# A minibinder on the strand face of CspB

The surface this binder covers on cold shock-like protein CspB is a stretch of β-strands rich in aromatic side chains, bordered by loops carrying lysine, aspartate and glycine. The binder is a helical miniprotein of 80 residues.

Target sequence: MPHKFYPSLSSRLWRQLKIIEGSISMSNKMTGLVKWFDAGKGFGFITPADGSKDVFVHFSAIQSNDFKTLDEGQNVEFSIENGAKGPAAVNVIAL

Starting binder: QRRREELYRRFKEMFDMMGIPDRDSERAVEEAYRIYEREGEEALLRFLERELRRASRFSDREIETLLDMFRYIIREVEQQ

The two are predicted to dock like this:
């Protein structure tokens, strides 16, 4: 993936947001707080606001054009999907 | 069979991602796979729980979530 071939940051975000909205009819949109995220290992956990159990998040699920990292205590919007690694957060957006 | 190779590959991806063990995930994956083949899913999940607790960086809730991910992978591969 070429780093410098993102001609428009908002263009990529709008496309990702549209995909998320198209998927909302099939998945739940949730909010939560980042419990912790290890930037070196590229994963962490989110504590959902609804009190459900902690959700695994991999850096590849983070919607960002720059750093794919999260900060402890950061508010995020996300969905849960069963992917190749099982149930995990997807389309994670820092709020 | 292909199921066997797929399961091994999925386990290795998980171990590599989590960094467990720190250095040589291949041995850990081979041991996990042998336990699964000889003793089944429950024995494997107990082994994985011990390894995750030994790493001592995960809370009980985080371990539960990670074990659920392994359980899902096993069942998905076995349904093929």
């Amino acid at each position: 993936m070429p780093h410098k071939f993102y001609p428009s940051l908002s263009s990529r975000l709008w496309r990702q947001l549209k995909i998320i909205e198209g998927s909302i009819s099939m998945s739940n949109k949730m909010t939560g707080l980042v419990k912790w995220f290890d930037a070196g290992k590229g994963f962490g956990f989110i504590t959902p606001a609804d009190g459900s159990k902690d959700v695994f998040v991999h850096f590849s699920a983070i919607q960002s054009n720059d750093f794919k990292t999260l900060d402890e205590g950061q508010n995020v919007e996300f969905s849960i999907e069963n992917g190749a690694k099982g149930p995990a957060a997807v389309n994670v957006i820092a709020l | 069979q292909r199921r066997r190779e797929e399961l091994y590959r999925r386990f290795k991806e998980m171990f590599d991602m989590m960094g467990i063990p720190d250095r040589d995930s291949e041995r850990a994956v081979e041991e996990a796979y042998r336990i699964y083949e000889r003793e089944g899913e429950e024995a494997l999940l107990r082994f994985l729980e011990r390894e995750l607790r030994r790493a001592s960086r995960f809370s009980d809730r985080e371990i539960e979530t990670l074990l659920d991910m392994f359980r899902y992978i096993i069942r998905e591969v076995e349904q093929q």

Every structure and binding outcome here is computed, and none is measured. Each variant is made from, and compared with, the baseline, meaning the best design so far. Residues belong to the binder unless marked as the target's.

## Helix 4 along the strands

Q: Does predicted binding survive Thr65 to His intact?

A: No, it weakens greatly. Thr65, in helix 4, rests on target Phe45 and hydrogen-bonds to the backbone of target Asp54. The variant cannot be placed reliably, which suggests that histidine's ring does not fit where the small threonine sits.

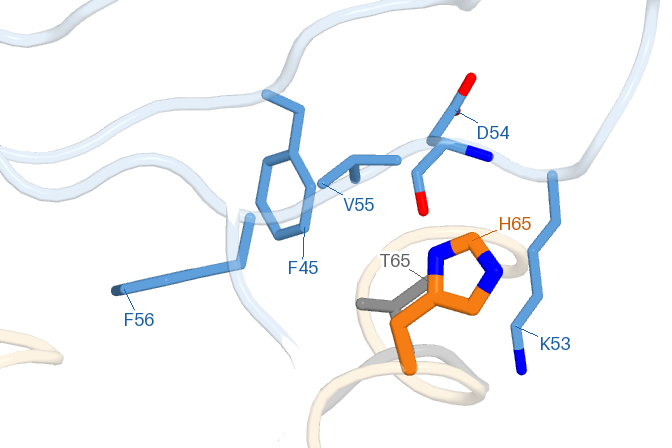
Thr65 (gray) to His (orange), laid onto the baseline pose, with target residues including Phe45 and Asp54 in blue. The close-ups each come from a single predicted structure, whose polar contacts are dashed; the description keeps to bonds found in a majority of the models.

Q: Could you say whether Met69 to Tyr is favourable for predicted binding?

A: No, it is strongly unfavourable. One helical turn further on, Met69 lies against target Phe56, Lys85 and Pro87. Tyrosine gives no trustworthy pose, perhaps because a rigid ring cannot follow this surface as flexible methionine does.

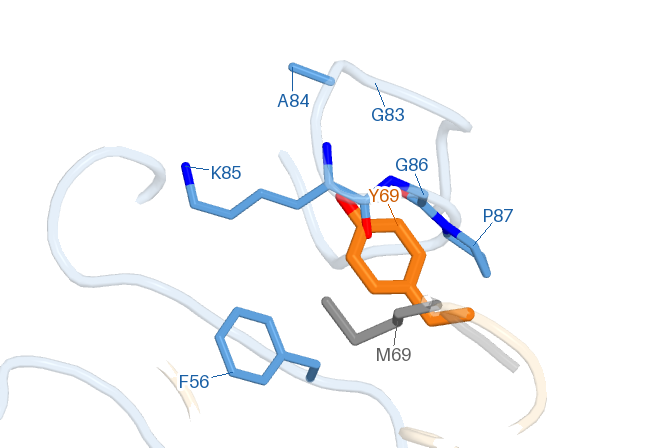
Met69 to Tyr, overlaid on the baseline pose beside target Phe56, Lys85 and Pro87.

Q: Is the variant with Tyr72 to Asn and Glu76 to Ser a poorer predicted binder than the baseline?

A: Yes, far poorer. Tyr72 covers target Asn82, Gly86 and Pro87, while Glu76 only grazes target Gly83. The variant's placement is uncertain. Losing the broad ring is a plausible cause, but the two mutations are not separated.

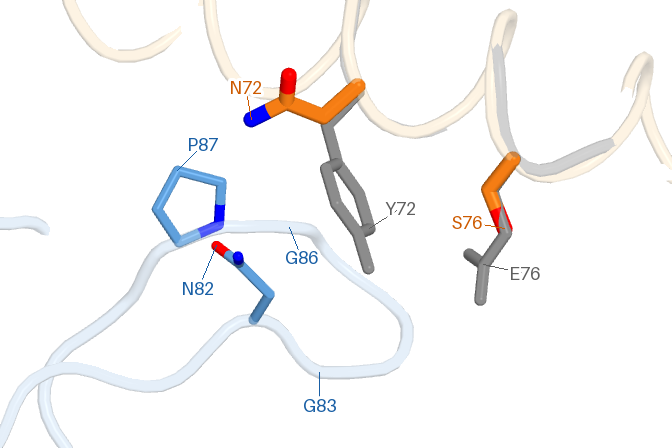
Tyr72 to Asn and Glu76 to Ser, overlaid on the baseline pose near target Asn82, Gly83, Gly86 and Pro87.

## Helices 1 and 4 around the target's phenylalanines

Q: What impact does Met18 to Ile have on predicted binding strength?

A: It increases greatly, and this variant becomes the baseline. Met18, in helix 1, only brushes target Lys41 and Phe43, whereas Ile18 settles against that phenylalanine. Its compact, branched side chain probably offers the ring a firmer hydrophobic surface. Elsewhere, Thr65 gains packing with target Asp54 and Val55, and Arg57 no longer sits near the like charge of target Lys41, both of which may help.

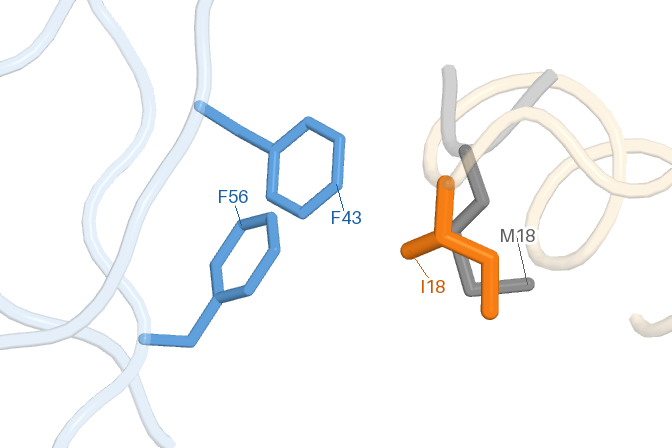
Met18 to Ile beside target Phe43 and Phe56.

Q: With Ile18 in place, does modelled binding survive Met69 to Tyr intact?

A: No, it weakens sharply. Methionine's fit against target Phe56, Lys85 and Pro87 again gives way to an unreliable pose, so Ile18 does not compensate.

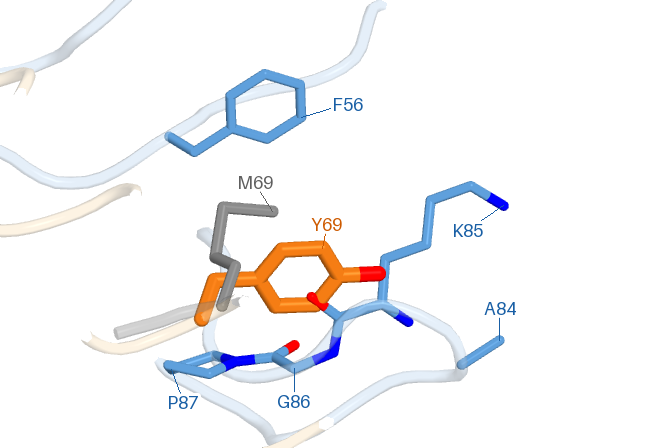
Met69 to Tyr, laid onto the baseline pose by target Phe56, Lys85 and Pro87.

Q: Is Glu13 to Asn together with Met69 to Tyr a favourable change?

A: No, it is predicted to be very unfavourable. Glu13 hardly reaches target Lys85, while Asn13 hydrogen-bonds to the backbone of target Ala84. Tyr69 meets target Phe45, Phe56 and Pro87, bonding to the proline's backbone. However, the binder shifts: positions 14, 17 and 69 all leave target Lys85, and Arg10 loses its bond to target Ala84. The new contacts apparently do not repay these losses.

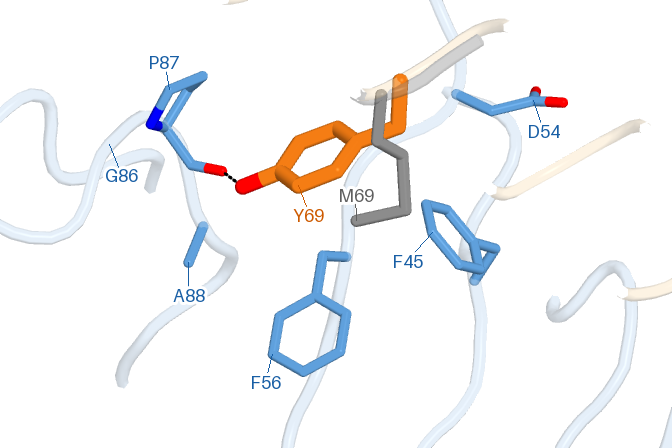
Met69 to Tyr near target Phe45, Phe56 and Pro87, with the baseline laid onto the new pose.

Q: Is the variant with Met17 to Asp and Thr65 to His a poorer binder than the baseline?

A: Yes, it is predicted to be much poorer. Met17 lies across target Phe56, His58 and Lys85, and Thr65 fits against target Phe45, Asp54 and Val55. No dependable pose emerges. His65 alone harms the starting design, so the share due to Asp17 is unknown.

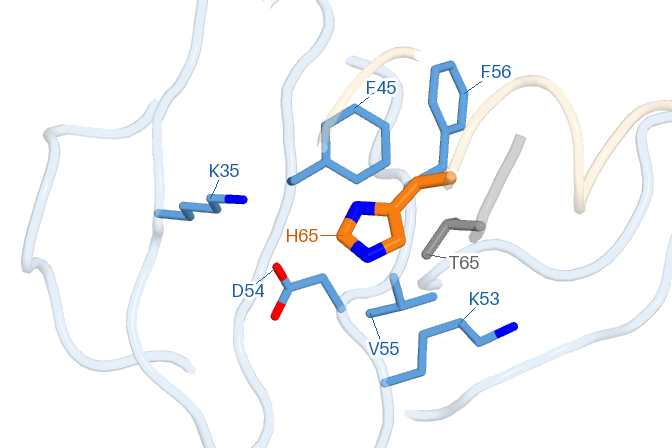
Thr65 to His among target Phe45, Asp54 and Val55.

Q: What impact do Asp16 to Leu and Met69 to Tyr have on computed binding strength?

A: It falls steeply, and the binder's position is uncertain. Asp16, in helix 1, has no lasting target contact, whereas Met69 touches target Phe56, Lys85 and Pro87. Tyrosine's effect on its own could account for the drop.

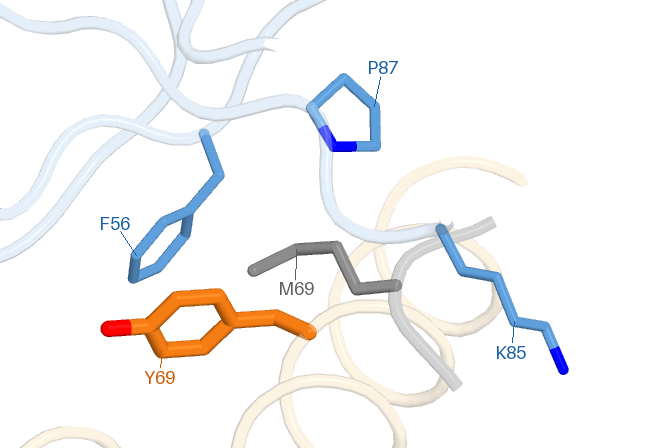
Met69 to Tyr beside target Phe56, Lys85 and Pro87.

## The binder's loop and the helices across the aromatic face

Q: Does predicted binding survive Phe58 to Ile and Leu66 to Lys intact?

A: No, it weakens greatly. The binder's loop residue Phe58 nestles among target Trp36, Phe43 and Phe45, and Leu66 in helix 4 also touches target Phe45. The variant has no reliable placement. Removing a ring and bringing a charge to this hydrophobic cluster could each be costly.

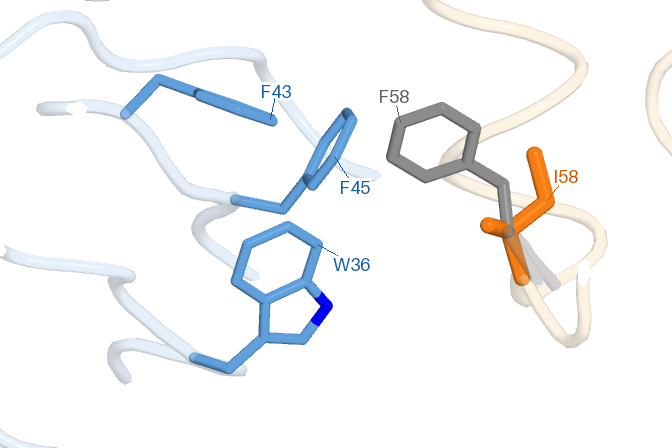
Phe58 to Ile, overlaid on the baseline pose among target Trp36, Phe43 and Phe45.

Q: Could you say whether Met17 to Asp with Met69 to Tyr favours binding?

A: No, the prediction is strongly unfavourable. Both methionines contact target Phe56 and Lys85, and no convincing pose is found without them. Aspartate probably suits an aromatic neighbour poorly, but Tyr69 is damaging enough to hide its effect.

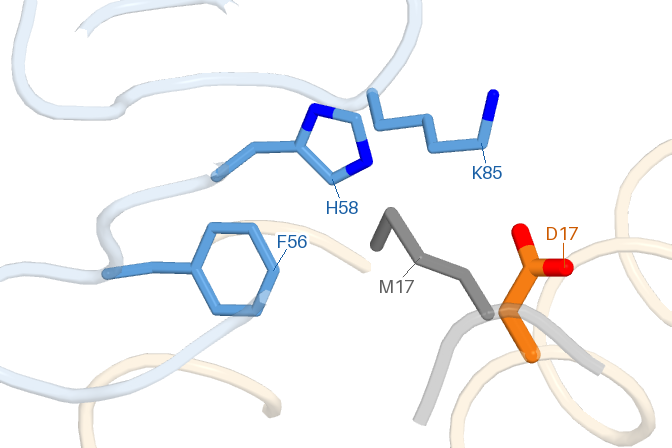
Met17 to Asp, overlaid on the baseline pose near target Phe56, His58 and Lys85.

Q: Is the Tyr72 to Gln variant a poorer predicted binder than the baseline?

A: Yes, far poorer, and its pose is uncertain. This mutation isolates position 72. The flat ring likely supplies a surface against target Asn82, Gly86 and Pro87 that a flexible polar amide cannot replace.

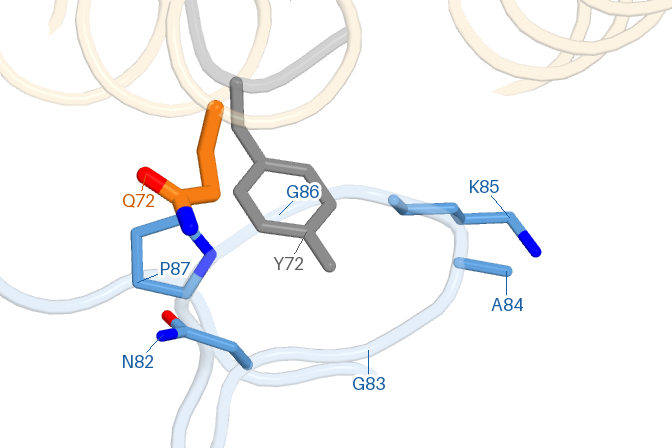
Tyr72 to Gln beside target Asn82, Gly86 and Pro87.

Q: How do Glu62 to Lys and Leu66 to Ser affect expected binding strength?

A: It decreases greatly. Glu62, in helix 4, forms a salt bridge with target Lys35, hydrogen-bonds to target Trp36 and leans on target Trp36 and Phe45. The variant cannot be positioned with confidence. Lys62 would presumably repel the target's lysine, and Ser66 would cover less of target Phe45 than leucine does, though neither is tested alone.

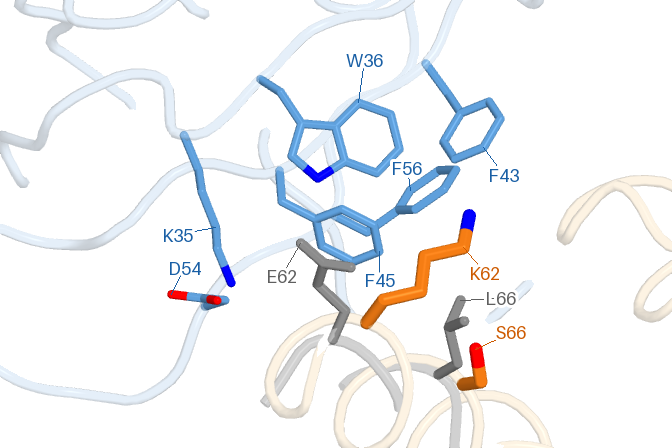
Glu62 to Lys and Leu66 to Ser, overlaid on the baseline pose near target Lys35, Trp36 and Phe45.

Q: Does predicted binding survive Glu13 to Thr and Met17 to Leu intact?

A: Yes, and it improves, so both helix 1 mutations join Ile18 in the baseline. Leu17 keeps methionine's contacts with target Phe56, His58 and Lys85 and adds target Phe43. Position 13 goes from skimming target Lys85 to having no steady contact. Wider hydrophobic packing is a reasonable explanation, but the gain belongs to the pair.

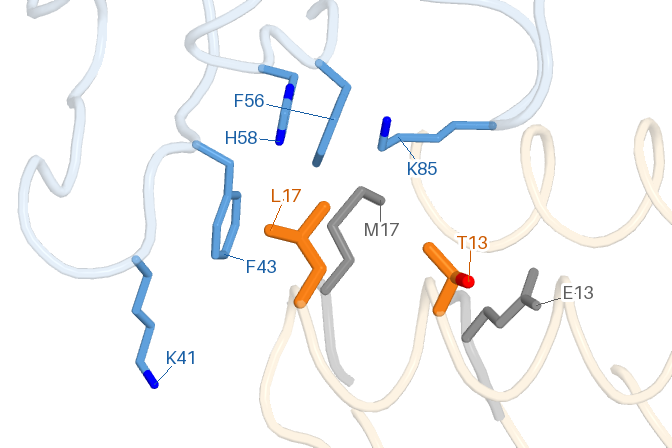
Met17 to Leu and Glu13 to Thr with target Phe43, Phe56, His58 and Lys85.

## The middle of helix 4

Q: Is Asp68 to Glu with Met69 to Tyr favourable for modelled binding?

A: No, it is highly unfavourable. Asp68 forms a salt bridge with target Lys53, while Glu68 finds no steady partner. Tyr69 trades target Lys85 for Phe45 and bonds to the backbone of target Pro87. The binder moves, giving Arg10, Thr13 and Met14 new contacts, but Leu17 leaves target Phe43 and Phe58 leaves target Trp36 and Phe45. That lost aromatic packing probably outweighs the gains.

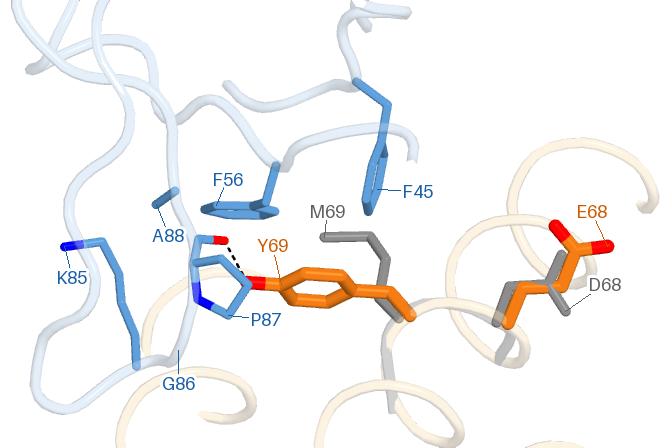
Met69 to Tyr and Asp68 to Glu near target Phe45, Phe56 and Pro87, with the baseline laid onto the new pose.

Q: Is the variant with Thr65 to His and Glu78 to Met a poorer binder than the baseline?

A: Yes, it is predicted to be far poorer. Position 78 has no steady contact before or after. His65 gives up target Val55, reaches target Lys35 and Trp36, and hydrogen-bonds to target Trp36 and Asp54. The pose shifts, and although helix 1 gains contacts, Leu17 loses target Phe43 and Phe58 loses target Trp36 and Phe45. Histidine seems to make room by displacing the binder.

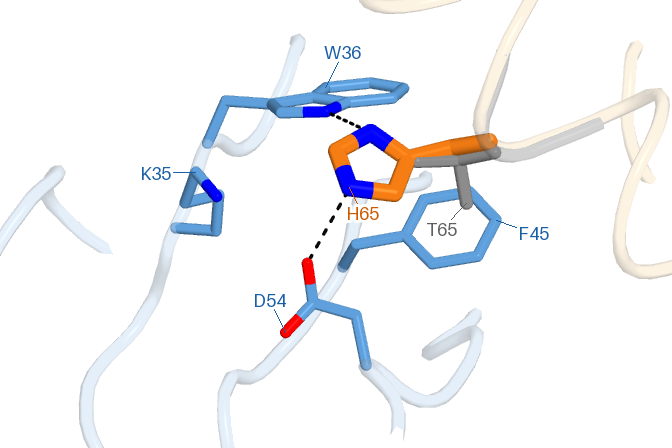
Thr65 to His near target Lys35, Trp36, Phe45 and Asp54, with the baseline laid onto the new pose.

Q: What impact does Met69 to Tyr alone have on this baseline's predicted binding strength?

A: It decreases greatly. Tyr69 keeps target Phe56 and Pro87, adds target Phe45, and hydrogen-bonds to the backbones of target Lys85 and Pro87. Thr13, Met14 and Arg61 also gain contacts. Yet the binder shifts, again parting Leu17 from target Phe43 and Phe58 from target Trp36 and Phe45. Tyrosine alone is enough to produce this rearrangement, probably through its bulk.

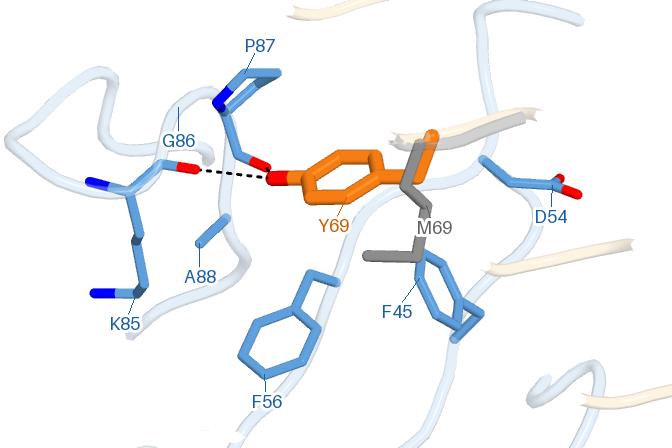
Met69 to Tyr near target Phe45, Phe56, Lys85 and Pro87, with the baseline laid onto the new pose.

## The whole interface

The best design carries Glu13 to Thr, Met17 to Leu and Met18 to Ile. It is predicted to bind far better than the start, with a confidently modelled interface.

Final binder: QRRREELYRRFKTMFDLIGIPDRDSERAVEEAYRIYEREGEEALLRFLERELRRASRFSDREIETLLDMFRYIIREVEQQ

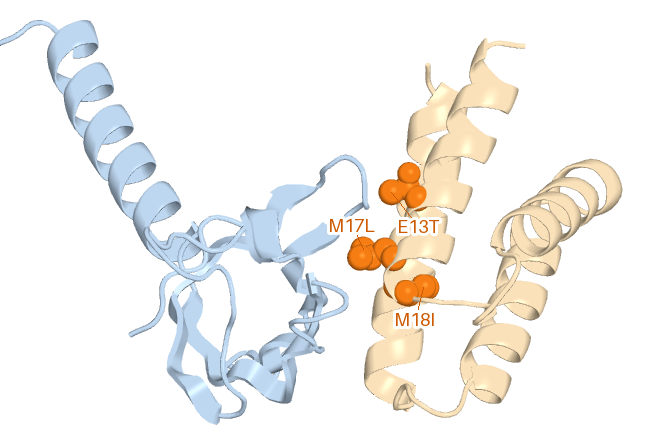
The final complex, with the target pale blue, the binder pale orange and the side chains that differ from the start as orange spheres.

The predictions favour hydrophobic cover for the target's aromatic face: Ile18 on target Phe43, Leu17 (tested only alongside Thr13) spanning target Phe43 and Phe56, Phe58 among target Trp36, Phe43 and Phe45, and Leu66 on target Phe45 and Phe56. In helix 4 they favour small threonine at 65, flexible methionine at 69 and tyrosine's ring at 72. The best design also keeps acidic Glu62 and Asp68 opposite target Lys35 and Lys53.

They disfavour bulky rings at 65 and 69 and an amide at 72. Variants with a charge at 17, a polar residue at 66, no ring at 58 or a reversed charge at 62 also fare poorly, though each carries a second mutation. Above all, the predictions favour keeping the aromatic face covered over adding hydrogen bonds that come with a shifted pose.